Designing a minibinder against a Yersinia DUF4222 domain-containing protein

The target was a DUF4222 domain-containing protein from Yersinia, possibly a single domain of it.

Target sequence: MTNPGTTTTNPLQLLDRYYKDKRGIRVHVIRYDSTTGEVIYLRDDYEHGELTKPIRRFRAEFTEVVI

Starting binder sequence: MSKKQLERLVIAIMDQLGDFMIRYLRSKDPAFKRRNRARFSRYQRIFARLAYRYVRRNPAIRRNFRRIYRRLKRLGKKAEPFLDNLDDVLDDDD

This is the structural model for those sequences.
């Protein structure tokens, strides 16, 4: 019963969770900008503000850290 | 706006954003950094958005992006997390 707009994960499910990339860099997703389609996230060793990446690129490179 | 006008505008904006980001990251003045923290955060997000939107498909913008990227890379660890965030903009293999 999946049709037009076949399943895409709800971007809001990314919020307030931790992720890591292939090198183990840990990030914390704090917002999603639906106007731009971008995930906004923090990185522990980066003090200069919020980083942003298109959601498709974020999902391709980051995996949730399950505690 | 024509395609060429847009190209020139994006290049000019990215140059201005890049120049500010470099000045901010190089600064050792705590007051300057406090005063400009929100602006830097905003500017780096705009720079990233423009890079993801235009660099892959526009050779002139890509060439200018690479020039700015190299300037930021010379800052070493100060810029590394921001540049790492953009690493896949330069690659067409997504």

The structures and the effects on binding described here all came from prediction, so they are plausible estimates and none was measured.

The first variant assessed was Y52Q, and its predicted binding was far weaker than that of the baseline, the best design so far. Tyr52, in the binder's second helix, had hydrogen-bonded to target Lys53 and lain against Lys53, Pro54 and Arg57. With glutamine, the binder could not be placed reliably. Glutamine can form hydrogen bonds, so the likelier loss was the broad aromatic face.

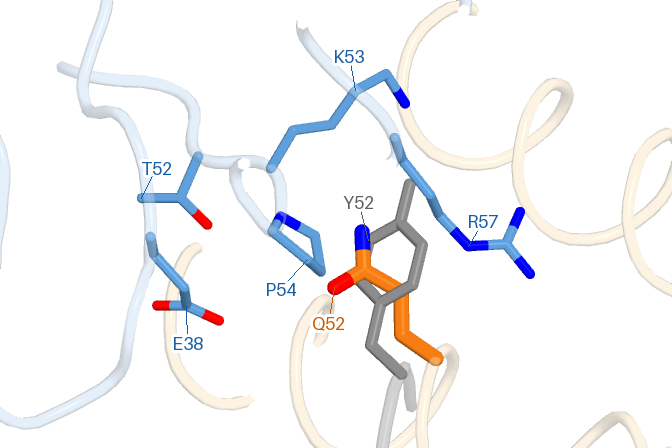
Close-up of Y52Q near target Lys53, Pro54 and Arg57, with the old side chain in gray, the new one in orange and target residues in blue. Here and below, any dashes link polar atoms that lie close in one sampled model; some don't hold up in repeat predictions, and the text doesn't count them.

Modeling suggested that, upon N85F, the binder lost much of its affinity. Asn85, in the fourth helix, had hydrogen-bonded to target Tyr41 and the backbone of Thr52, rested on Leu51, and bonded to Lys53 through its own backbone. The variant gave no trustworthy complex. A phenyl ring was probably too bulky for a site so close to the target's strands.

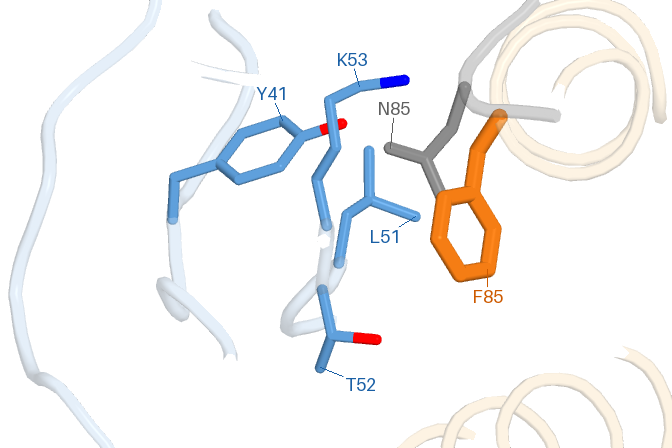
Close-up of N85F with target Tyr41, Leu51, Thr52 and Lys53.

K33S was probably indistinguishable from the baseline in predicted binding. Lys33, in the second helix, had only grazed target His48, and serine made no lasting contact. The long, charged side chain seemed to contribute little, and the change was not kept.

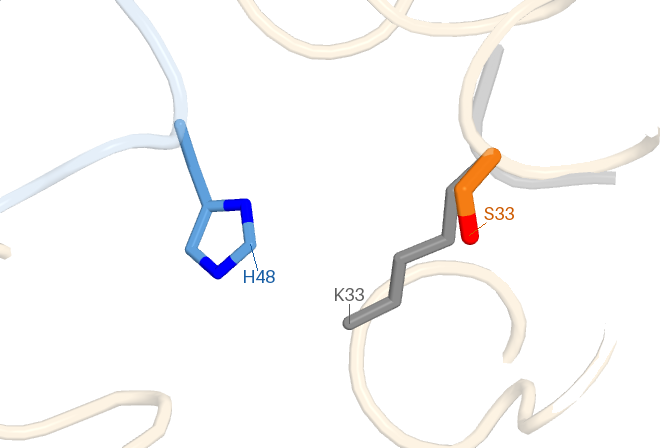
Close-up of K33S with target His48.

The binder bearing D88F underperformed the baseline in the predictions. Asp88, in the fourth helix, had formed salt bridges with target Lys53 and Arg57 and a backbone hydrogen bond to Arg57, while lying against the like-charged Glu61. With phenylalanine, the binding arrangement became uncertain. Pairing with the basic residues apparently mattered more than any repulsion from Glu61.

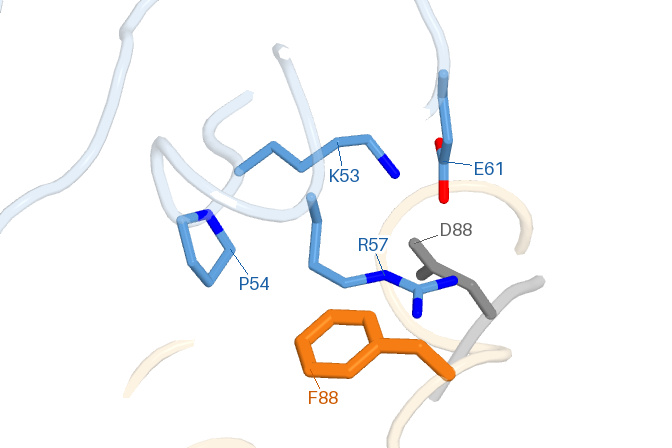
Close-up of D88F with target Lys53, Pro54, Arg57 and Glu61.

With Q44K in place, the binder was expected to hold the target far more loosely. Gln44, in the second helix, had rested against target Tyr46 and hydrogen-bonded both to it and to the backbone of Glu50. No dependable docking emerged for the variant. A glutamine amide can both donate and accept hydrogen bonds, whereas lysine only donates and adds a charge, which may have been a poor match for this target loop.

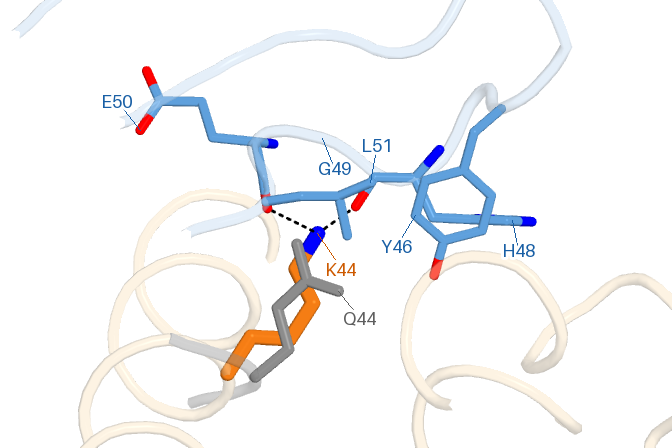
Close-up of Q44K with target Tyr46, His48, Gly49, Glu50 and Leu51.

For L25Y, predicted binding was stronger than that of the baseline. Leu25, in the first helix, had leaned on target His48. Tyrosine preserved that contact and added a hydrogen bond to target Tyr46, plausibly because it offered a longer reach and a polar tip. Elsewhere, binder Glu80 lost its salt bridge to target Arg43, but binder Glu80 and Asp84 also moved clear of target Asp45 and Asp21, respectively. L25Y became part of the baseline.

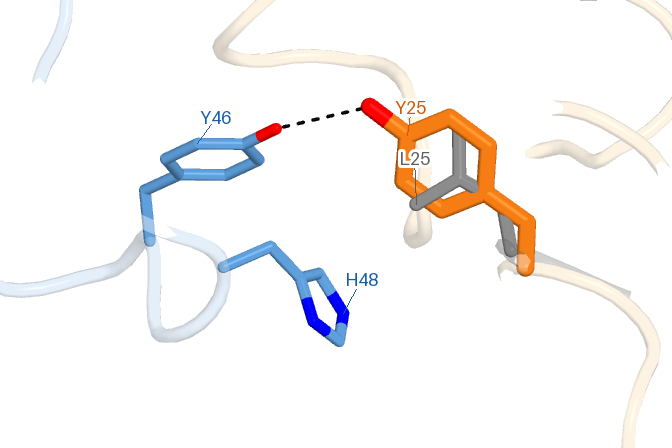
Close-up of L25Y with target Tyr46 and His48.

Upon Y52A, the modeled affinity fell sharply. Alanine could neither make the hydrogen bond from binder Tyr52 to target Lys53 nor cover Pro54 and Arg57, and the binder's position became unreliable. Together with the glutamine result, this suggested that the site needed a large ring, although neither variant separated the ring's role from the hydroxyl's.

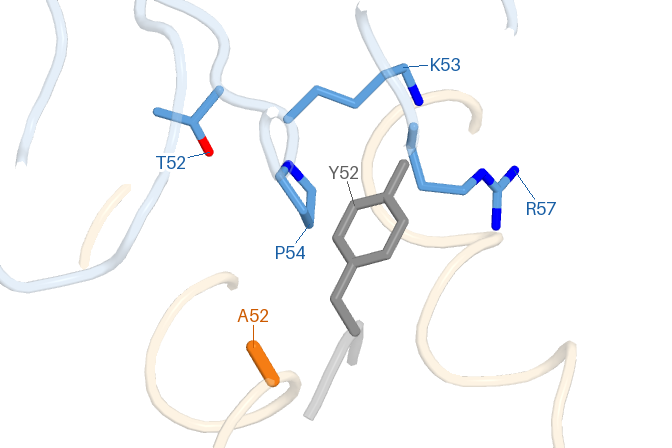
Close-up of Y52A with target Thr52, Lys53, Pro54 and Arg57.

R49V came out as probably looser than the baseline in the model. Arg49, in the second helix, had reached target Thr36 and Glu38 and formed a salt bridge with the latter. Valine still touched Glu38, but the charge pairing and the Thr36 contact were gone. This acidic spot appeared to favor a long, positive side chain over a short hydrophobic one.

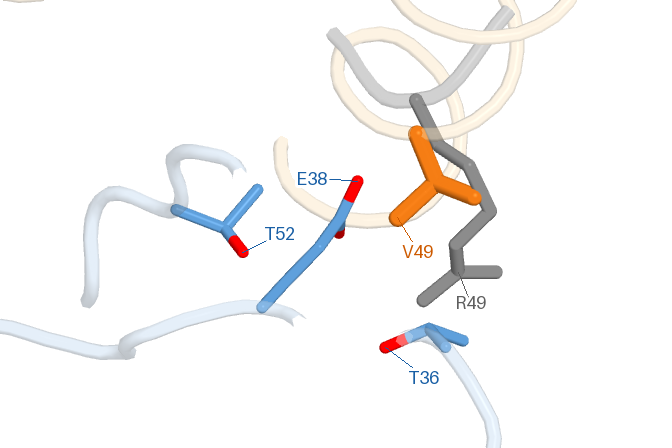
Close-up of R49V with target Thr36, Glu38 and Thr52.

The binder carrying D84R fell far short of the baseline in predicted binding. Asp84, in the fourth helix, had formed salt bridges with target Arg23 and Arg43. Arginine put a positive charge beside both, and new salt bridges from it to target Asp45 and from binder Asp87 to target Lys22 evidently did not compensate. Other contacts also slipped, including binder Tyr24 against target His48. Turning attraction into repulsion was the likeliest cause.

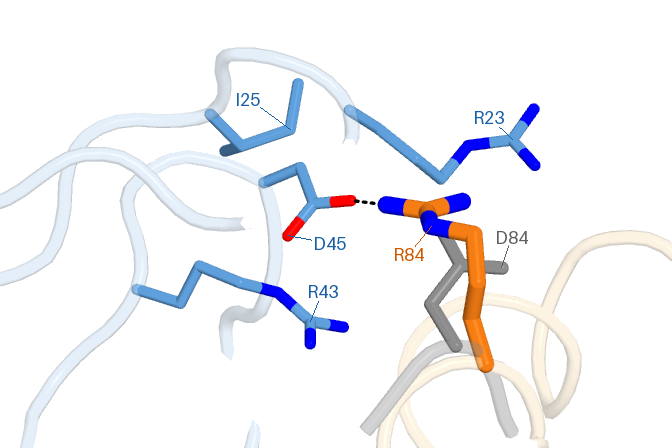
Close-up of D84R with target Arg23, Ile25, Arg43 and Asp45.

Once F82L was introduced, the binder was predicted to bind much as before. Phe82, in the fourth helix, had sat against target Tyr46, whereas leucine only brushed Tyr46 and Leu51. Binder Glu80 regained its salt bridge to target Arg43, though the unfavorable approaches to target Asp21 and Asp45 returned too. The ring seemed dispensable, at least with another hydrophobic residue in its place, but the baseline kept Phe82.

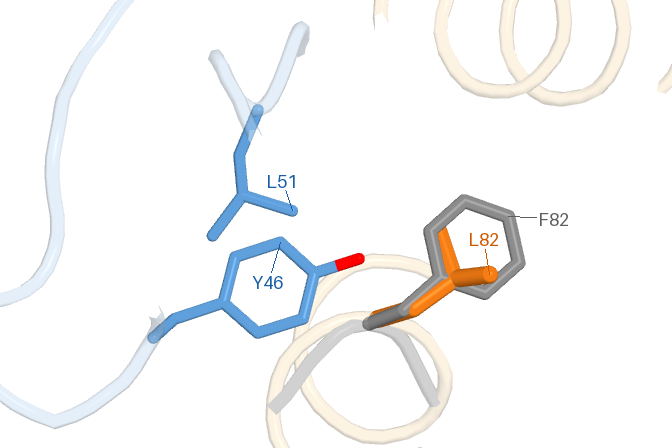
Close-up of F82L with target Tyr46 and Leu51.

When K78P was assessed, its computed binding was stronger than the baseline's. Position 78, in the fourth helix, made only glancing contact with target Tyr46 and His48 as either lysine or proline, so its own contacts did not explain the gain. A salt bridge did appear between binder Asp87 and target Arg23. Proline restricts the backbone and can suit the beginning of a helix, so it may have steadied this one. K78P was carried forward with L25Y.

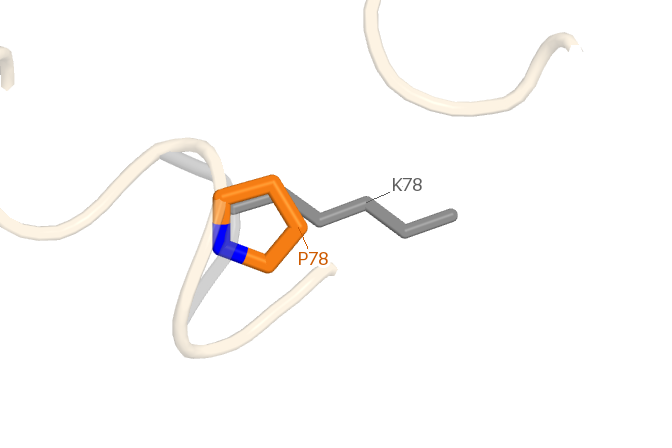
Close-up of K78P, with no target residue near enough to be drawn.

Modeling suggested that the binder retained its affinity upon D19A. Neither aspartate nor alanine at this position in the first helix made a persistent contact with the target. The charge there appeared to matter little, and the baseline stayed as it was.

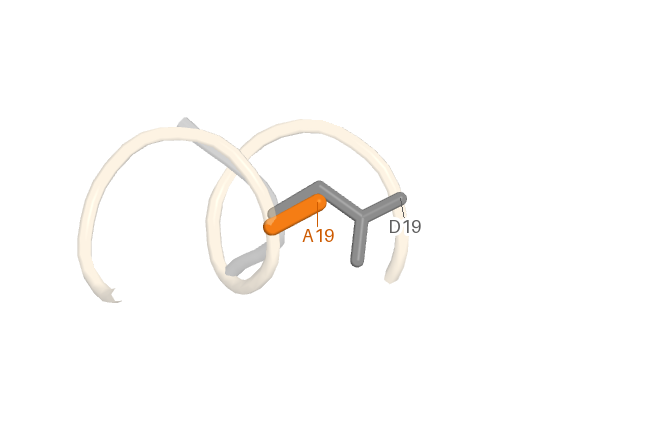
Close-up of D19A, with no target residue within drawing range.

F40T was probably far looser than the baseline, going by the prediction. Phe40, in the second helix, had pressed against target His48, and threonine no longer held any contact. The surroundings rearranged: binder Tyr24 hydrogen-bonded to His48 and binder Ser41 engaged target Gly49 and Glu50, while binder Phe82 came away from target Tyr46. The large ring probably helped seat this whole target loop, and the new contacts were a poor substitute.

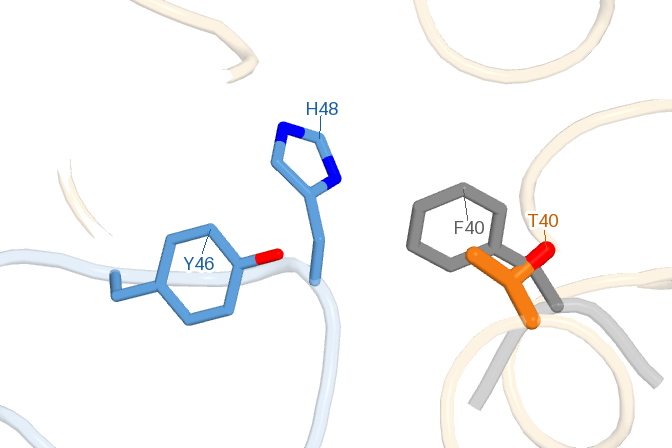
Close-up of F40T with target Tyr46 and His48.

The binder bearing D88Y underperformed the baseline by a wide margin in the predictions. Tyrosine lay against target Pro54 and Arg57 but gave up the salt bridge to Lys53 and the backbone hydrogen bond to Arg57 that binder Asp88 had made. Binder Tyr52 also lost its hold on Lys53 and Arg57. As with phenylalanine, a ring seemed unable to replace the acid, and here it may also have crowded Tyr52.

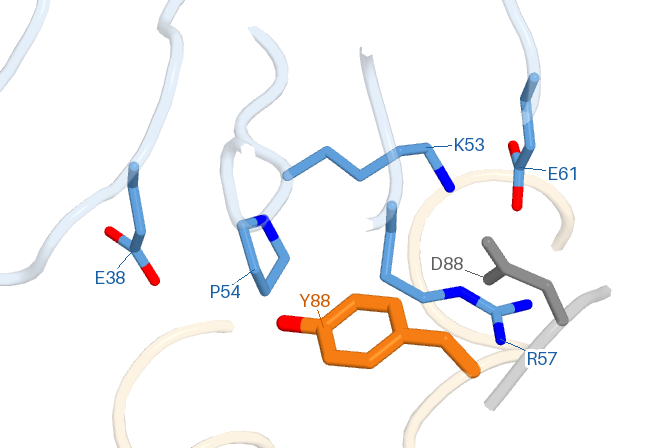
Close-up of D88Y with target Glu38, Lys53, Pro54, Arg57 and Glu61.

With N85S adopted, the binder was predicted to bind the target more tightly. Serine kept only the backbone hydrogen bond to target Lys53, shedding the asparagine's contacts with Tyr41, Leu51 and Thr52. Meanwhile binder Arg45 traded its salt bridge with target Glu50 for bridges with Asp33 and Glu38, and binder Asp88 and Asp91 eased away from target Glu61. A smaller side chain may have let the binder settle into better charge pairings, which would also fit the poor result with phenylalanine. N85S joined the baseline.

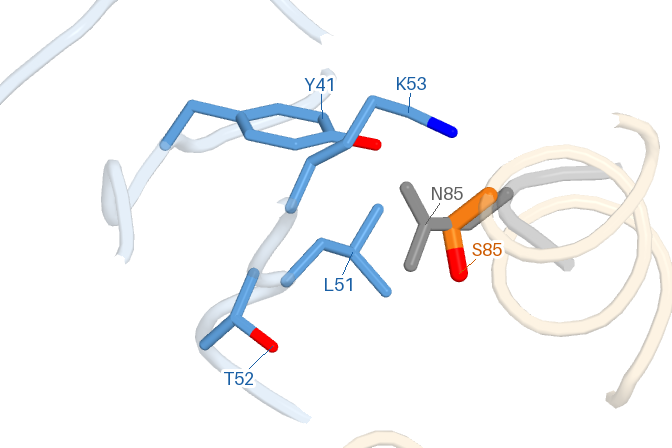
Close-up of N85S with target Tyr41, Leu51, Thr52 and Lys53.

For the P81S variant, predicted binding was weaker than that of the baseline. Pro81, in the fourth helix, had nestled against target Arg43, Asp45 and Tyr46. Serine added a hydrogen bond to Arg43 but lost Asp45, while binder Phe82 left target Tyr46 and binder Asp91 again approached target Glu61. The rigid, nonpolar proline ring was apparently worth more than the added hydrogen bond.

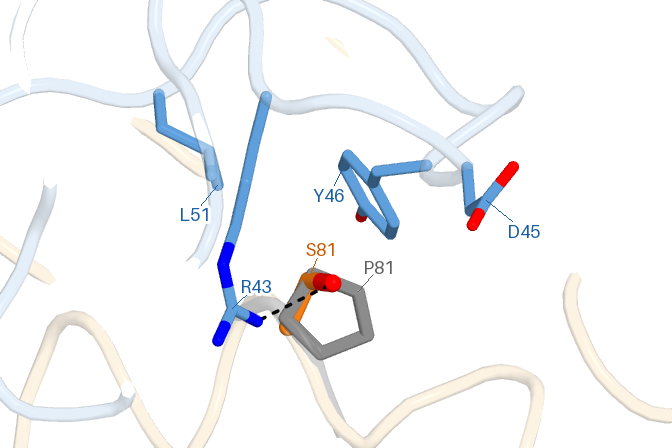
Close-up of P81S with target Arg43, Asp45, Tyr46 and Leu51.

Upon A48D, the binder lost a great deal of its modeled affinity. Ala48, in the second helix, had made only faint contact with target Thr52. Aspartate hydrogen-bonded to that threonine, but it also brought a negative charge close to target Glu38, and binder Arg45 lost its contact with Thr52. Repulsion in a confined space probably outweighed the new bond.

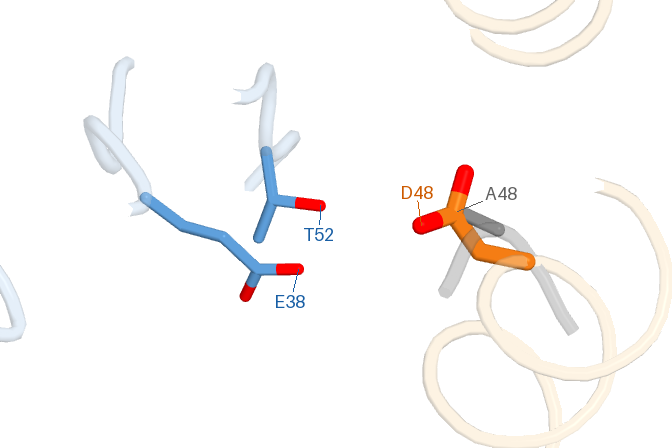
Close-up of A48D with target Glu38 and Thr52.

D93F was probably no different from the baseline in computed binding. Asp93, in the binder's C-terminal tail, had scarcely reached target Arg56 and Arg57. Phenylalanine lay against both and against Ala60, yet brought no clear benefit, perhaps because contacts made by a flexible end add little. The change was not kept.

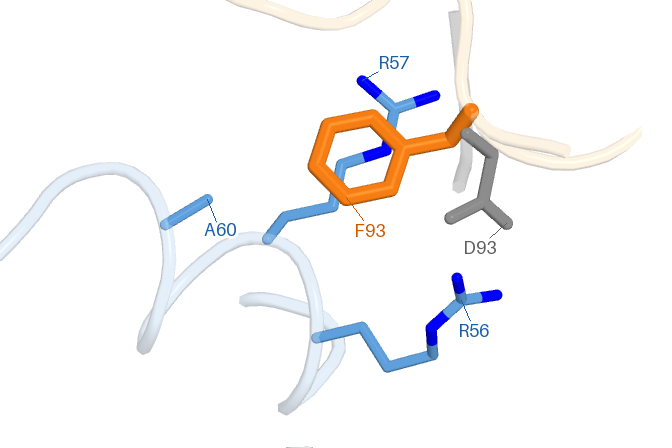
Close-up of D93F with target Arg56, Arg57 and Ala60.

The binder carrying S85D did worse than the baseline in the predictions. Aspartate kept the backbone hydrogen bond from binder position 85 to target Lys53, and added a hydrogen bond to Tyr41 and a salt bridge with Arg43. However, binder Arg45 left target Asp33 and Glu38 and returned toward Glu50, and binder Pro81 lost contact with Arg43. Aspartate is about the size of asparagine and seemed to undo the shift that serine had allowed, so richer local contacts did not make a better design.

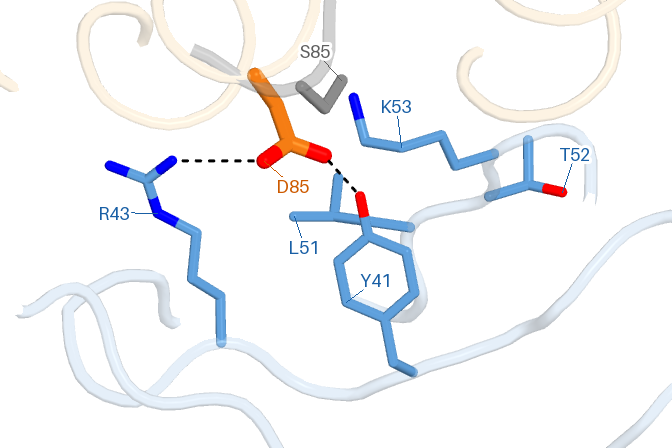
Close-up of S85D with target Tyr41, Arg43, Leu51, Thr52 and Lys53.

The best design overall was L25Y+K78P+N85S. Its predicted binding was far better than that of the starting binder, and its interface was modeled with confidence.

Final binder sequence: MSKKQLERLVIAIMDQLGDFMIRYYRSKDPAFKRRNRARFSRYQRIFARLAYRYVRRNPAIRRNFRRIYRRLKRLGKPAEPFLDSLDDVLDDDD

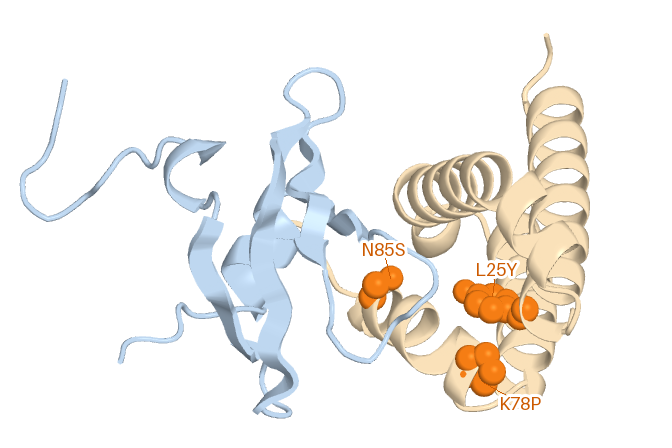
The whole final complex, with the target in pale blue, the binder in pale orange and the side chains that differ from the start as orange spheres.

Taken together, the predictions favored a binder that surrounded the target's Tyr46 and His48 loop with rings and neutral hydrogen-bonding groups. On the binder, this meant Tyr25 and Phe40 against the histidine, Gln44 bonding to the tyrosine and the loop backbone, and Pro81 beside the tyrosine. Binder Tyr24 also touched this loop but was never varied, and position 82 accepted leucine. A separate aromatic anchor, binder Tyr52, covered target Pro54 and Arg57 and tolerated neither glutamine nor alanine.

The predictions also favored matched charges: an acid at binder position 84 for target Arg23 and Arg43, another at 88 for target Lys53, and arginine at 49 for target Glu38. Binder Arg45 and Asp87 added salt bridges, though neither was tested directly. Binder position 85 did best with a small, neutral serine, and proline was preferred to lysine at 78, possibly for its effect on the backbone.

The changes to avoid, by the same predictions, were shrinking binder residues 40 or 52, placing rings at 85 or 88, adding positive charge at 44 or 84, and adding negative charge at 48 or 85. The changes tried at 19, 33 and 93 made little difference. A new hydrogen bond or salt bridge was no guarantee of better predicted binding when it came at the expense of neighboring contacts.